The binder covers a patch of an archaeal MoaD family protein where hydrophobic strand residues lie among loops, short helical stretches and a glycine-rich tail.

Target sequence: MVKVKFLLFATLRETYNTKEIEVECDGTLKDAVVKASEKLGKEFYNEIFEDGSYRKDRIILINGRHIQFVTTQELKDGDTIAVFPPIAGG

Starting minibinder, 93 residues: SARIERLFRLLFKAILEFEDDPRNAGFVSKAMSFMQTLHKYANALEAGEVSEALFNFKKKRKEFTKTVKKHKKKSPENARLLSEILNALKELQ

The two are predicted to dock like this:
Amino acid sequence: MVKVKFLLFATLRETYNTKEIEVECDGTLKDAVVKASEKLGKEFYNEIFEDGSYRKDRIILINGRHIQFVTTQELKDGDTIAVFPPIAGG
Amino acid sequence: SARIERLFRLLFKAILEFEDDPRNAGFVSKAMSFMQTLHKYANALEAGEVSEALFNFKKKRKEFTKTVKKHKKKSPENARLLSEILNALKELQ
Repeated sequence: MVKVKFLLFATLRETYNTKEIEVECDGTLKDAVVKASEKLGKEFYNEIFEDGSYRKDRIILINGRHIQFVTTQELKDGDTIAVFPPIAGG
Repeated sequence: SARIERLFRLLFKAILEFEDDPRNAGFVSKAMSFMQTLHKYANALEAGEVSEALFNFKKKRKEFTKTVKKHKKKSPENARLLSEILNALKELQ
């Protein structure tokens, strides 16, 4: 099990009433999001995933790297996952 | 792609470092907005749908460059990171 931290930005802080949470997970992004959803509510899962794949319309950064540039999604102890709300246009 | 990734990292670092000081609130808001513009551009490049996205990106990049330069004058203590952002913006020209 690894400890990771979700950082929430912009309107997500108001929606979930927190700037951050820490979770323990099996080292996969999916499990980390499931564990975060247990703390924040089931709707949080849908901020990250749609139909089993991460949502392309969201900015999700793992240790500051956008998820589309990460070659593996294996999490390490102390990693951060920053989540931004959906793109509202240009 | 490596230039876009570097700019994402620098913008995120700036948001984290600057967000707790209300004197930076305007800059942080504009940096988040530009990060979303950069994300849309990166997605368009990946999808091969480049021409309209490129025009909008060039426009927004010029506007954000002015924003960074203005904030750098107001915030000399943050000049190093703001200069790194300016360099990364220039490399995407």

All structures, contacts and binding changes here are computed predictions, not measurements. Each variant applies swaps to the working design, the best binder so far.

## Variant 1

Do E5Y and Q36L improve complementarity with the target? No, predicted binding worsens sharply. Binder E5 starts out salt-bridged to target R65, while binder Q36 rests against target I59 and I87. Tyrosine cannot keep that charge pair, but the variant has no reliable pose to show which swap matters.

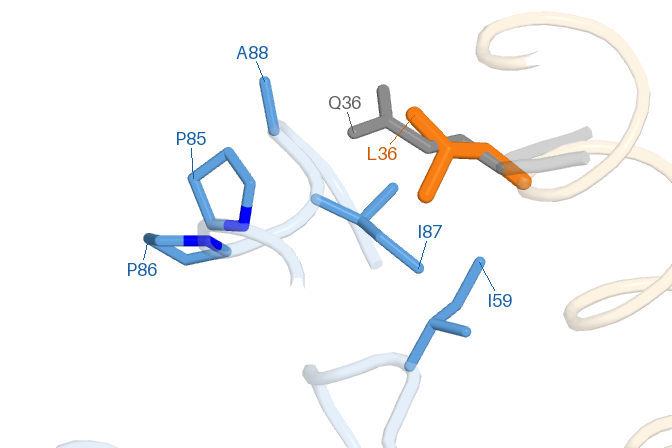
Q36L, old side chain gray and new orange, with target residues including I59 and I87 in blue. The close-ups each come from a single predicted structure, whose polar contacts are dashed; the text follows the consensus of the predictions, so the two can differ.

## Variant 2

What affinity change is expected from E5G, F12I, Q36F and E46H? A decrease. Binder F12 spans target F9, L61, G64, A82 and F84, whereas isoleucine reaches only L61. Salt bridges to target R65 and K56 also vanish, so lost packing and lost charge pairing may both contribute.

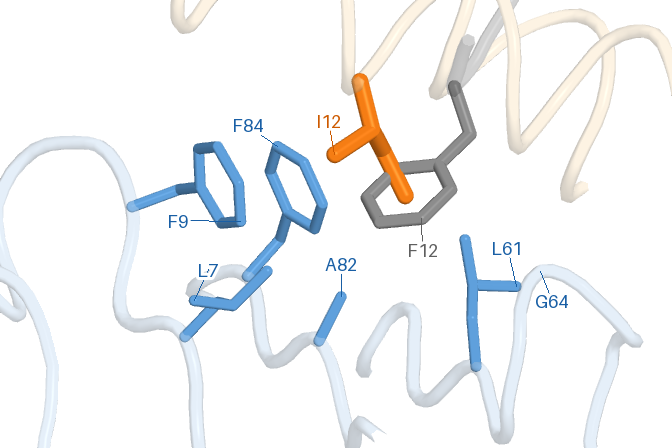
F12I beside target F9, L61 and F84.

## Variant 3

With S33A and H39L, is the binder predicted to be better, worse or equivalent? Far better, and both swaps enter the working design. Binder L39 gives up histidine's hydrogen bonds and nestles against target D57, R58, I59 and H66, while binder A33 grazes the target's tail. Binder Q36 gains hydrogen bonds to the backbone of target D57 and I87, although binder E46 loses its bonds to target K56 and Q68. Leucine may seat helix 2 more snugly, but neither swap is tested alone.

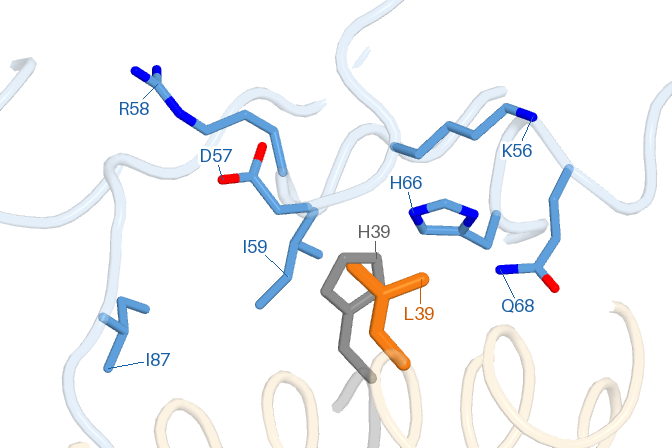
H39L among target D57, R58, I59 and H66.

## Variant 4

Do E5F and A33Q improve the fit? No, modelled binding worsens. Binder F5 lies against target R65 and F69 without glutamate's salt bridge, and binder Q33 now packs against target I87. The added packing may not repay the lost charge pair.

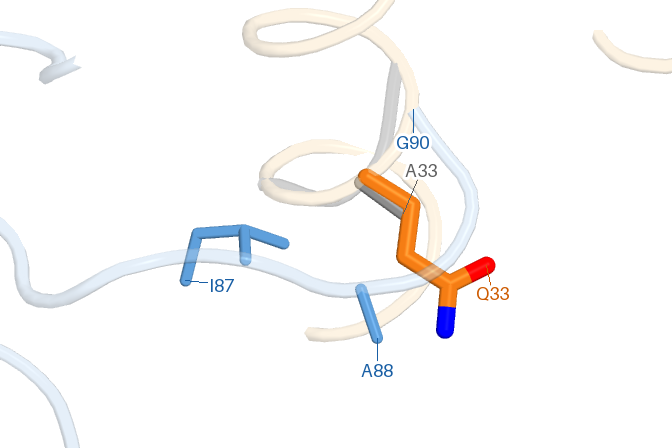
A33Q near target I87, A88 and G90.

## Variant 5

How is affinity expected to change with A33S and N43Q? It falls. Binder Q43 keeps asparagine's hydrogen bonds to target K56 and Q68, and binder S33 still skims the tail. Binder Q36, however, loses target I87, and binder L39 loses target R58, suggesting that helix 2 shifts.

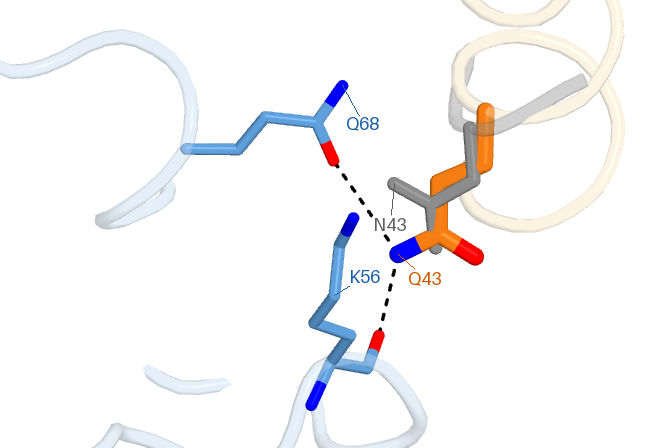
N43Q with target K56 and Q68.

## Variant 6

Do F12N and Q36I make a better, worse or equivalent binder? A far worse one, by prediction. Binder N12 retains only target L61 from phenylalanine's hydrophobic patch, and binder I36 loses the hydrogen bonds to target D57 and I87. Each position plausibly receives unsuitable chemistry: an amide facing nonpolar side chains, and a hydrocarbon facing polar backbone.

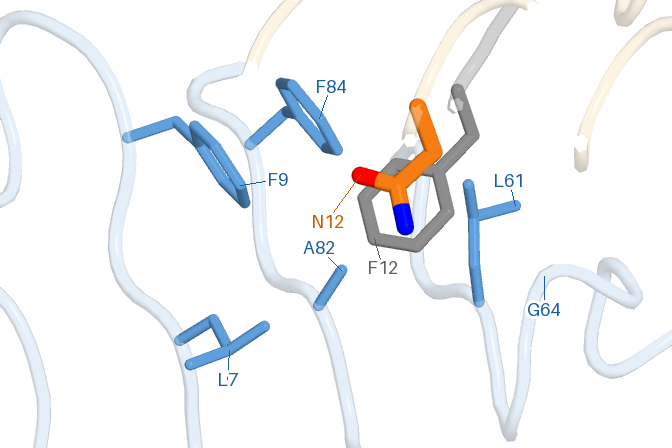
F12N facing target F9, L61 and F84.

## Variant 7

Is complementarity improved by M35L, L39A, L45E and K60E? No, predicted binding is much weaker, with no dependable pose. In the working design, M35 and L39 both pack against target I59, so reshaping them may leave a gap. Binder L45 has no steady target contact, but a charge there could disturb the fold.

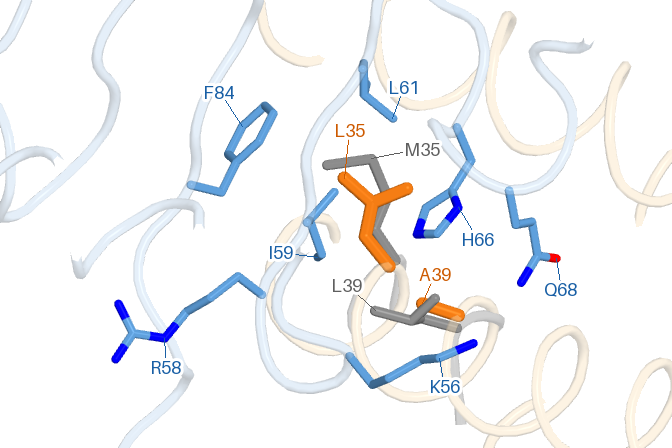
L39A and M35L near target I59, H66 and F84.

## Variant 8

What is the expected effect of S1F, R9N, F12N and A33Q on affinity? A large decrease, and the binder cannot be placed with confidence. Binder S1, R9 and A33 only brush the target beforehand, making loss of the well-packed F12 ring the likeliest cause, though an unproven one.

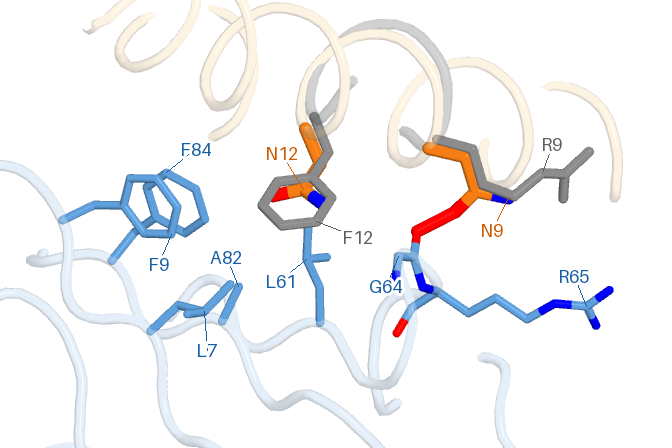
F12N and R9N with target F9, L61, G64 and F84.

## Variant 9

Better, worse or equivalent: where do L39Q and N43S leave the binder? Far worse in the prediction. Binder Q39 hydrogen-bonds to target K56, R58 and H66, as the original histidine does, but stops packing against D57 and R58. Binder S43 loses asparagine's contacts, and binder Q36 its backbone bonds. Polar bonds at position 39 apparently cannot offset these losses.

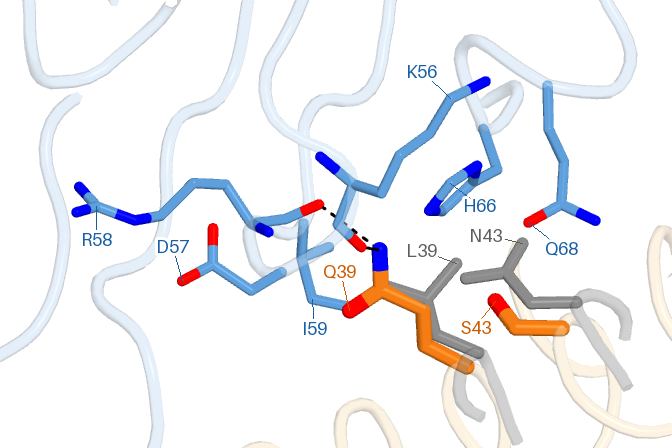
L39Q and N43S beside target K56, R58, H66 and Q68.

## Variant 10

Do I15M and L39F improve the interface? No, computed binding drops steeply. Both positions keep their partners: target F9 and F84 for binder M15, and target D57, R58, I59 and H66 for binder F39. Yet binder I4 and F8 lose target F69, so the bulkier ring may push the binder out of position.

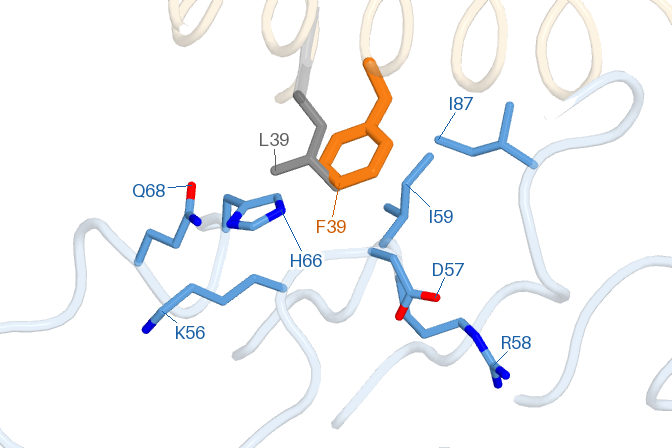
L39F among target D57, R58, I59 and H66.

## Variant 11

What happens to expected affinity with E5M, R9F, E19K and M35E? It falls greatly, and no trustworthy pose emerges. The swaps remove the glutamates paired with target R65 and R13, and put a charge where methionine meets target I59 and F84. Any of these could be costly.

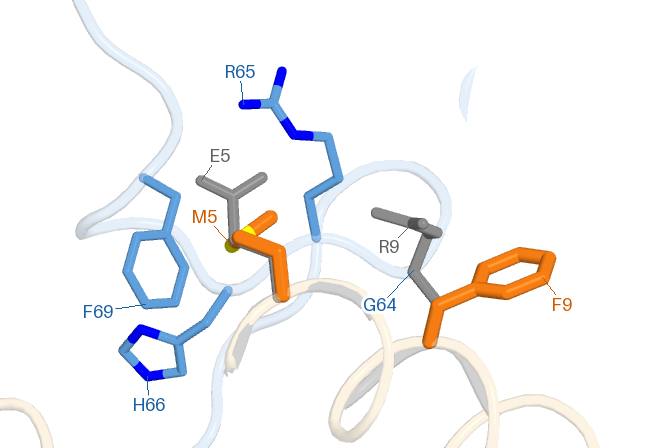
E5M and R9F near target G64, R65 and F69, with the variant laid onto the earlier design's pose.

## Variant 12

Is a binder with F8K, M32F, E46D and K60M better, worse or equivalent? It is predicted to be far worse, and its placement is uncertain. Lysine replaces a ring that rests on target H66 and F69, while a rigid ring replaces the flexible methionine against target F9, F84 and I87. Either might spoil the packing.

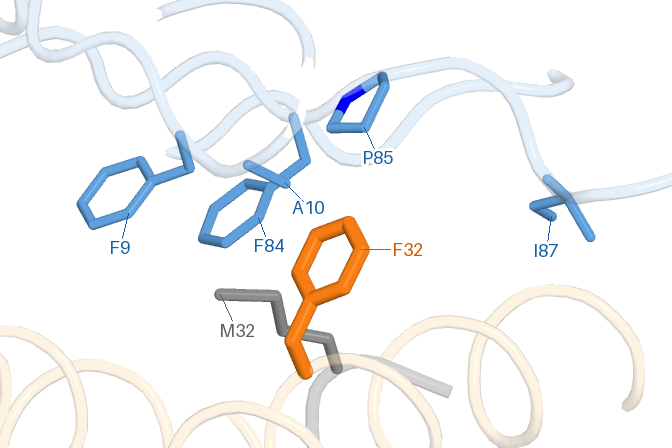
M32F beside target F9, F84 and I87.

## Variant 13

Do the binder swaps F12H and A88V improve complementarity? No, predicted binding worsens. Binder H12 keeps target F9 and L61 but loses G64, A82 and F84, suggesting that a smaller, more polar ring covers this patch less well. Binder position 88 has no steady target contact before or after.

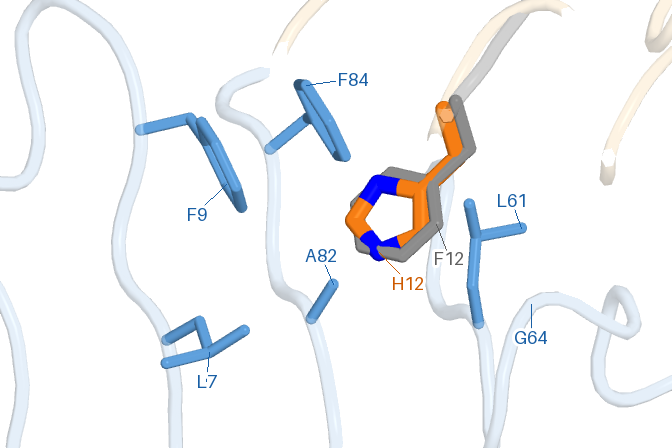
F12H with target F9, L61, A82 and F84.

## Variant 14

What affinity change is expected for S1L, M32V, Q36S and N43K? A large decrease, without a reliable pose. Valine may be too short to replace methionine against target F84. The hydrogen bonds from binder Q36 and N43 to the target's backbone are also at risk.

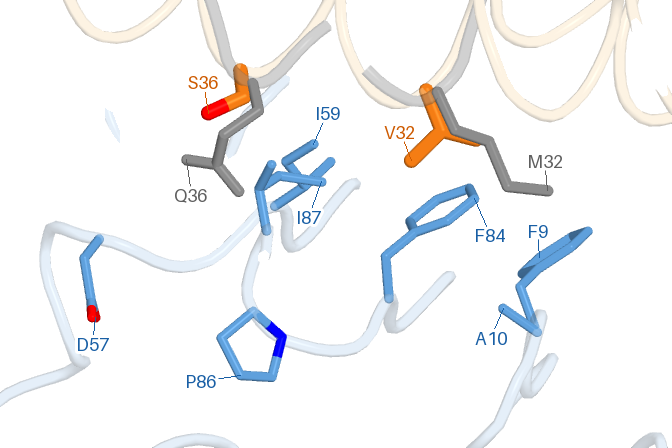
M32V and Q36S near target F9, D57, F84 and I87.

## Variant 15

Do S1T, E5D, R9H and K60N leave the binder better, worse or equivalent? About equivalent by prediction, so the working design stays. Binder D5 preserves the salt bridge to target R65, suggesting that charge matters more than length here. Binder T1 packs against target F69, binder H9 and N60 remain peripheral, and binder N43 loses its bond to target Q68.

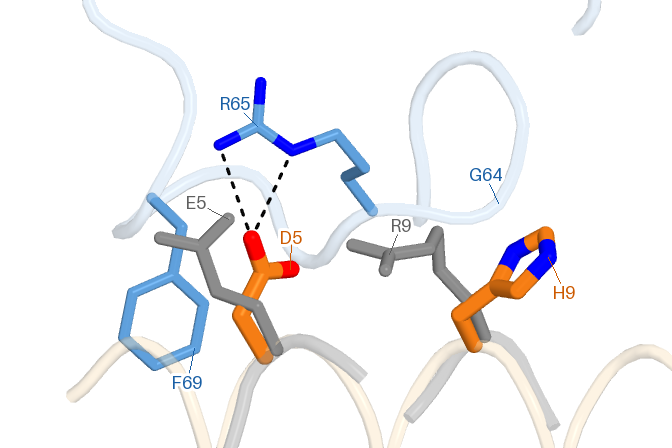
E5D and R9H with target G64, R65 and F69.

## Variant 16

Is the fit improved by L16G, L39A, A42T and K60L? No, modelled binding is much weaker. Binder G16 no longer reaches target F9, and binder A39 only grazes target I59 and H66. Binder T42 gains a hydrogen bond to target Q68, apparently too little to offset the lost packing and the lost backbone bonds of binder Q36.

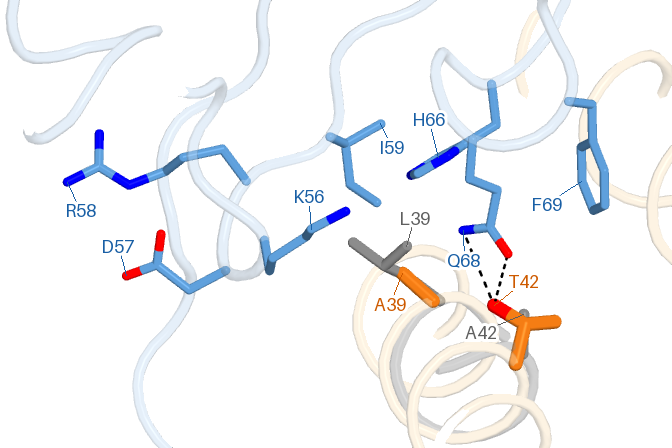
L39A and A42T beside target I59, H66 and Q68.

## Variant 17

How does expected affinity respond to A42S, E46K, N56R and N78H? It increases, and all these swaps join the working design. Where alanine only brushes target Q68, binder S42 hydrogen-bonds to it, while binder N43 loses its own bond there. Binder K46 stays marginal, and binder R56 and H78 make no steady target contact. The serine is a plausible contributor, but the contacts alone do not settle the cause.

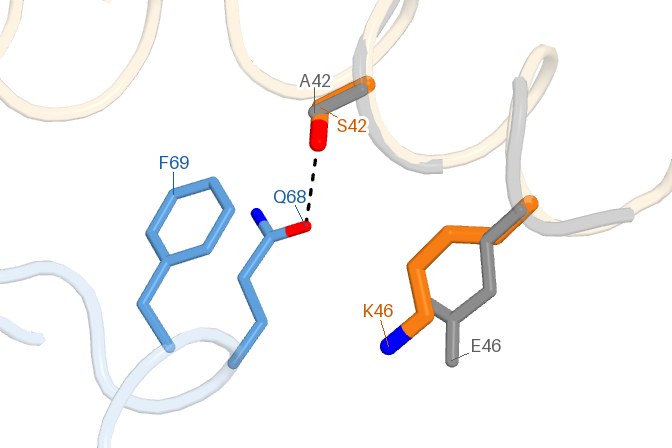
A42S and E46K near target Q68 and F69.

## Variant 18

With E5M, E19Q, T37L and K40L, is the binder better, worse or equivalent? Far worse, as computed. Binder M5 loses the salt bridge to target R65, and binder Q19 keeps only a hydrogen bond to target R13. Binder L37 drops threonine's bond to the backbone of target G89, and binder L40 loses a light touch on target G90. The lost polar contacts probably add up.

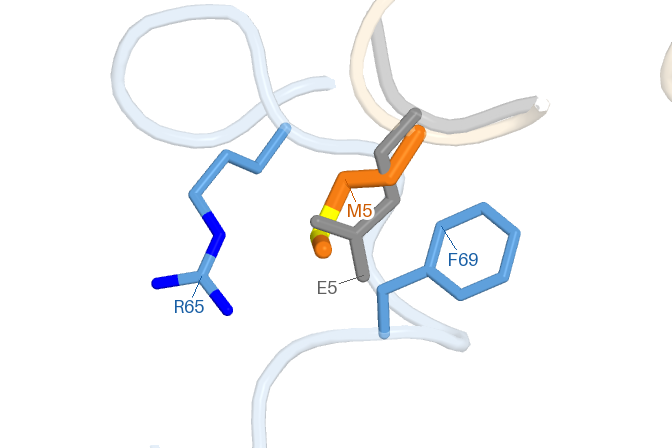
E5M beside target R65 and F69.

## The resulting design

The best design is variant 17, which carries S33A, H39L, A42S, E46K, N56R and N78H. It is predicted to bind far better than the start, with a confidently modelled interface.

Final sequence: SARIERLFRLLFKAILEFEDDPRNAGFVSKAMAFMQTLLKYSNALKAGEVSEALFRFKKKRKEFTKTVKKHKKKSPEHARLLSEILNALKELQ

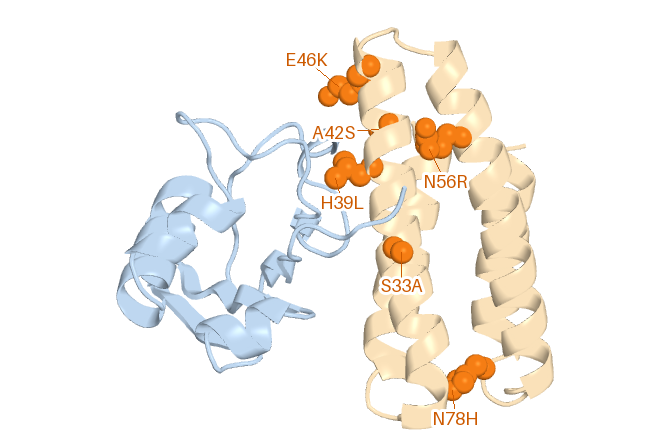
The final complex, target pale blue and binder pale orange, with side chains that differ from the start as orange spheres.

## What this target wants

On binder helix 1, the predictions favor a large nonpolar ring at F12, covering the target's strands around F9, L61 and F84. Hydrophobic binder I15 and L16 extend that cover, and binder I4 and F8 rest on target F69. Acids at binder positions 5 and 19 pair with target R65 and R13, and aspartate appears acceptable at 5.

On helix 2, they favor methionines at 32 and 35 against target F84, and a medium-sized aliphatic leucine at 39 against target I59 and H66. Around these, binder Q36, T37 and N43 hydrogen-bond to the target's backbone, binder S42 bonds to target Q68, and a small binder A33 sits by the tail.

Because the swaps come in groups, individual preferences remain inferences. The predictions disfavor variants that shrink position 12 or make it polar, make position 39 tiny, polar or aromatic, remove the acids facing the target's arginines, or put charges into the hydrophobic contact face.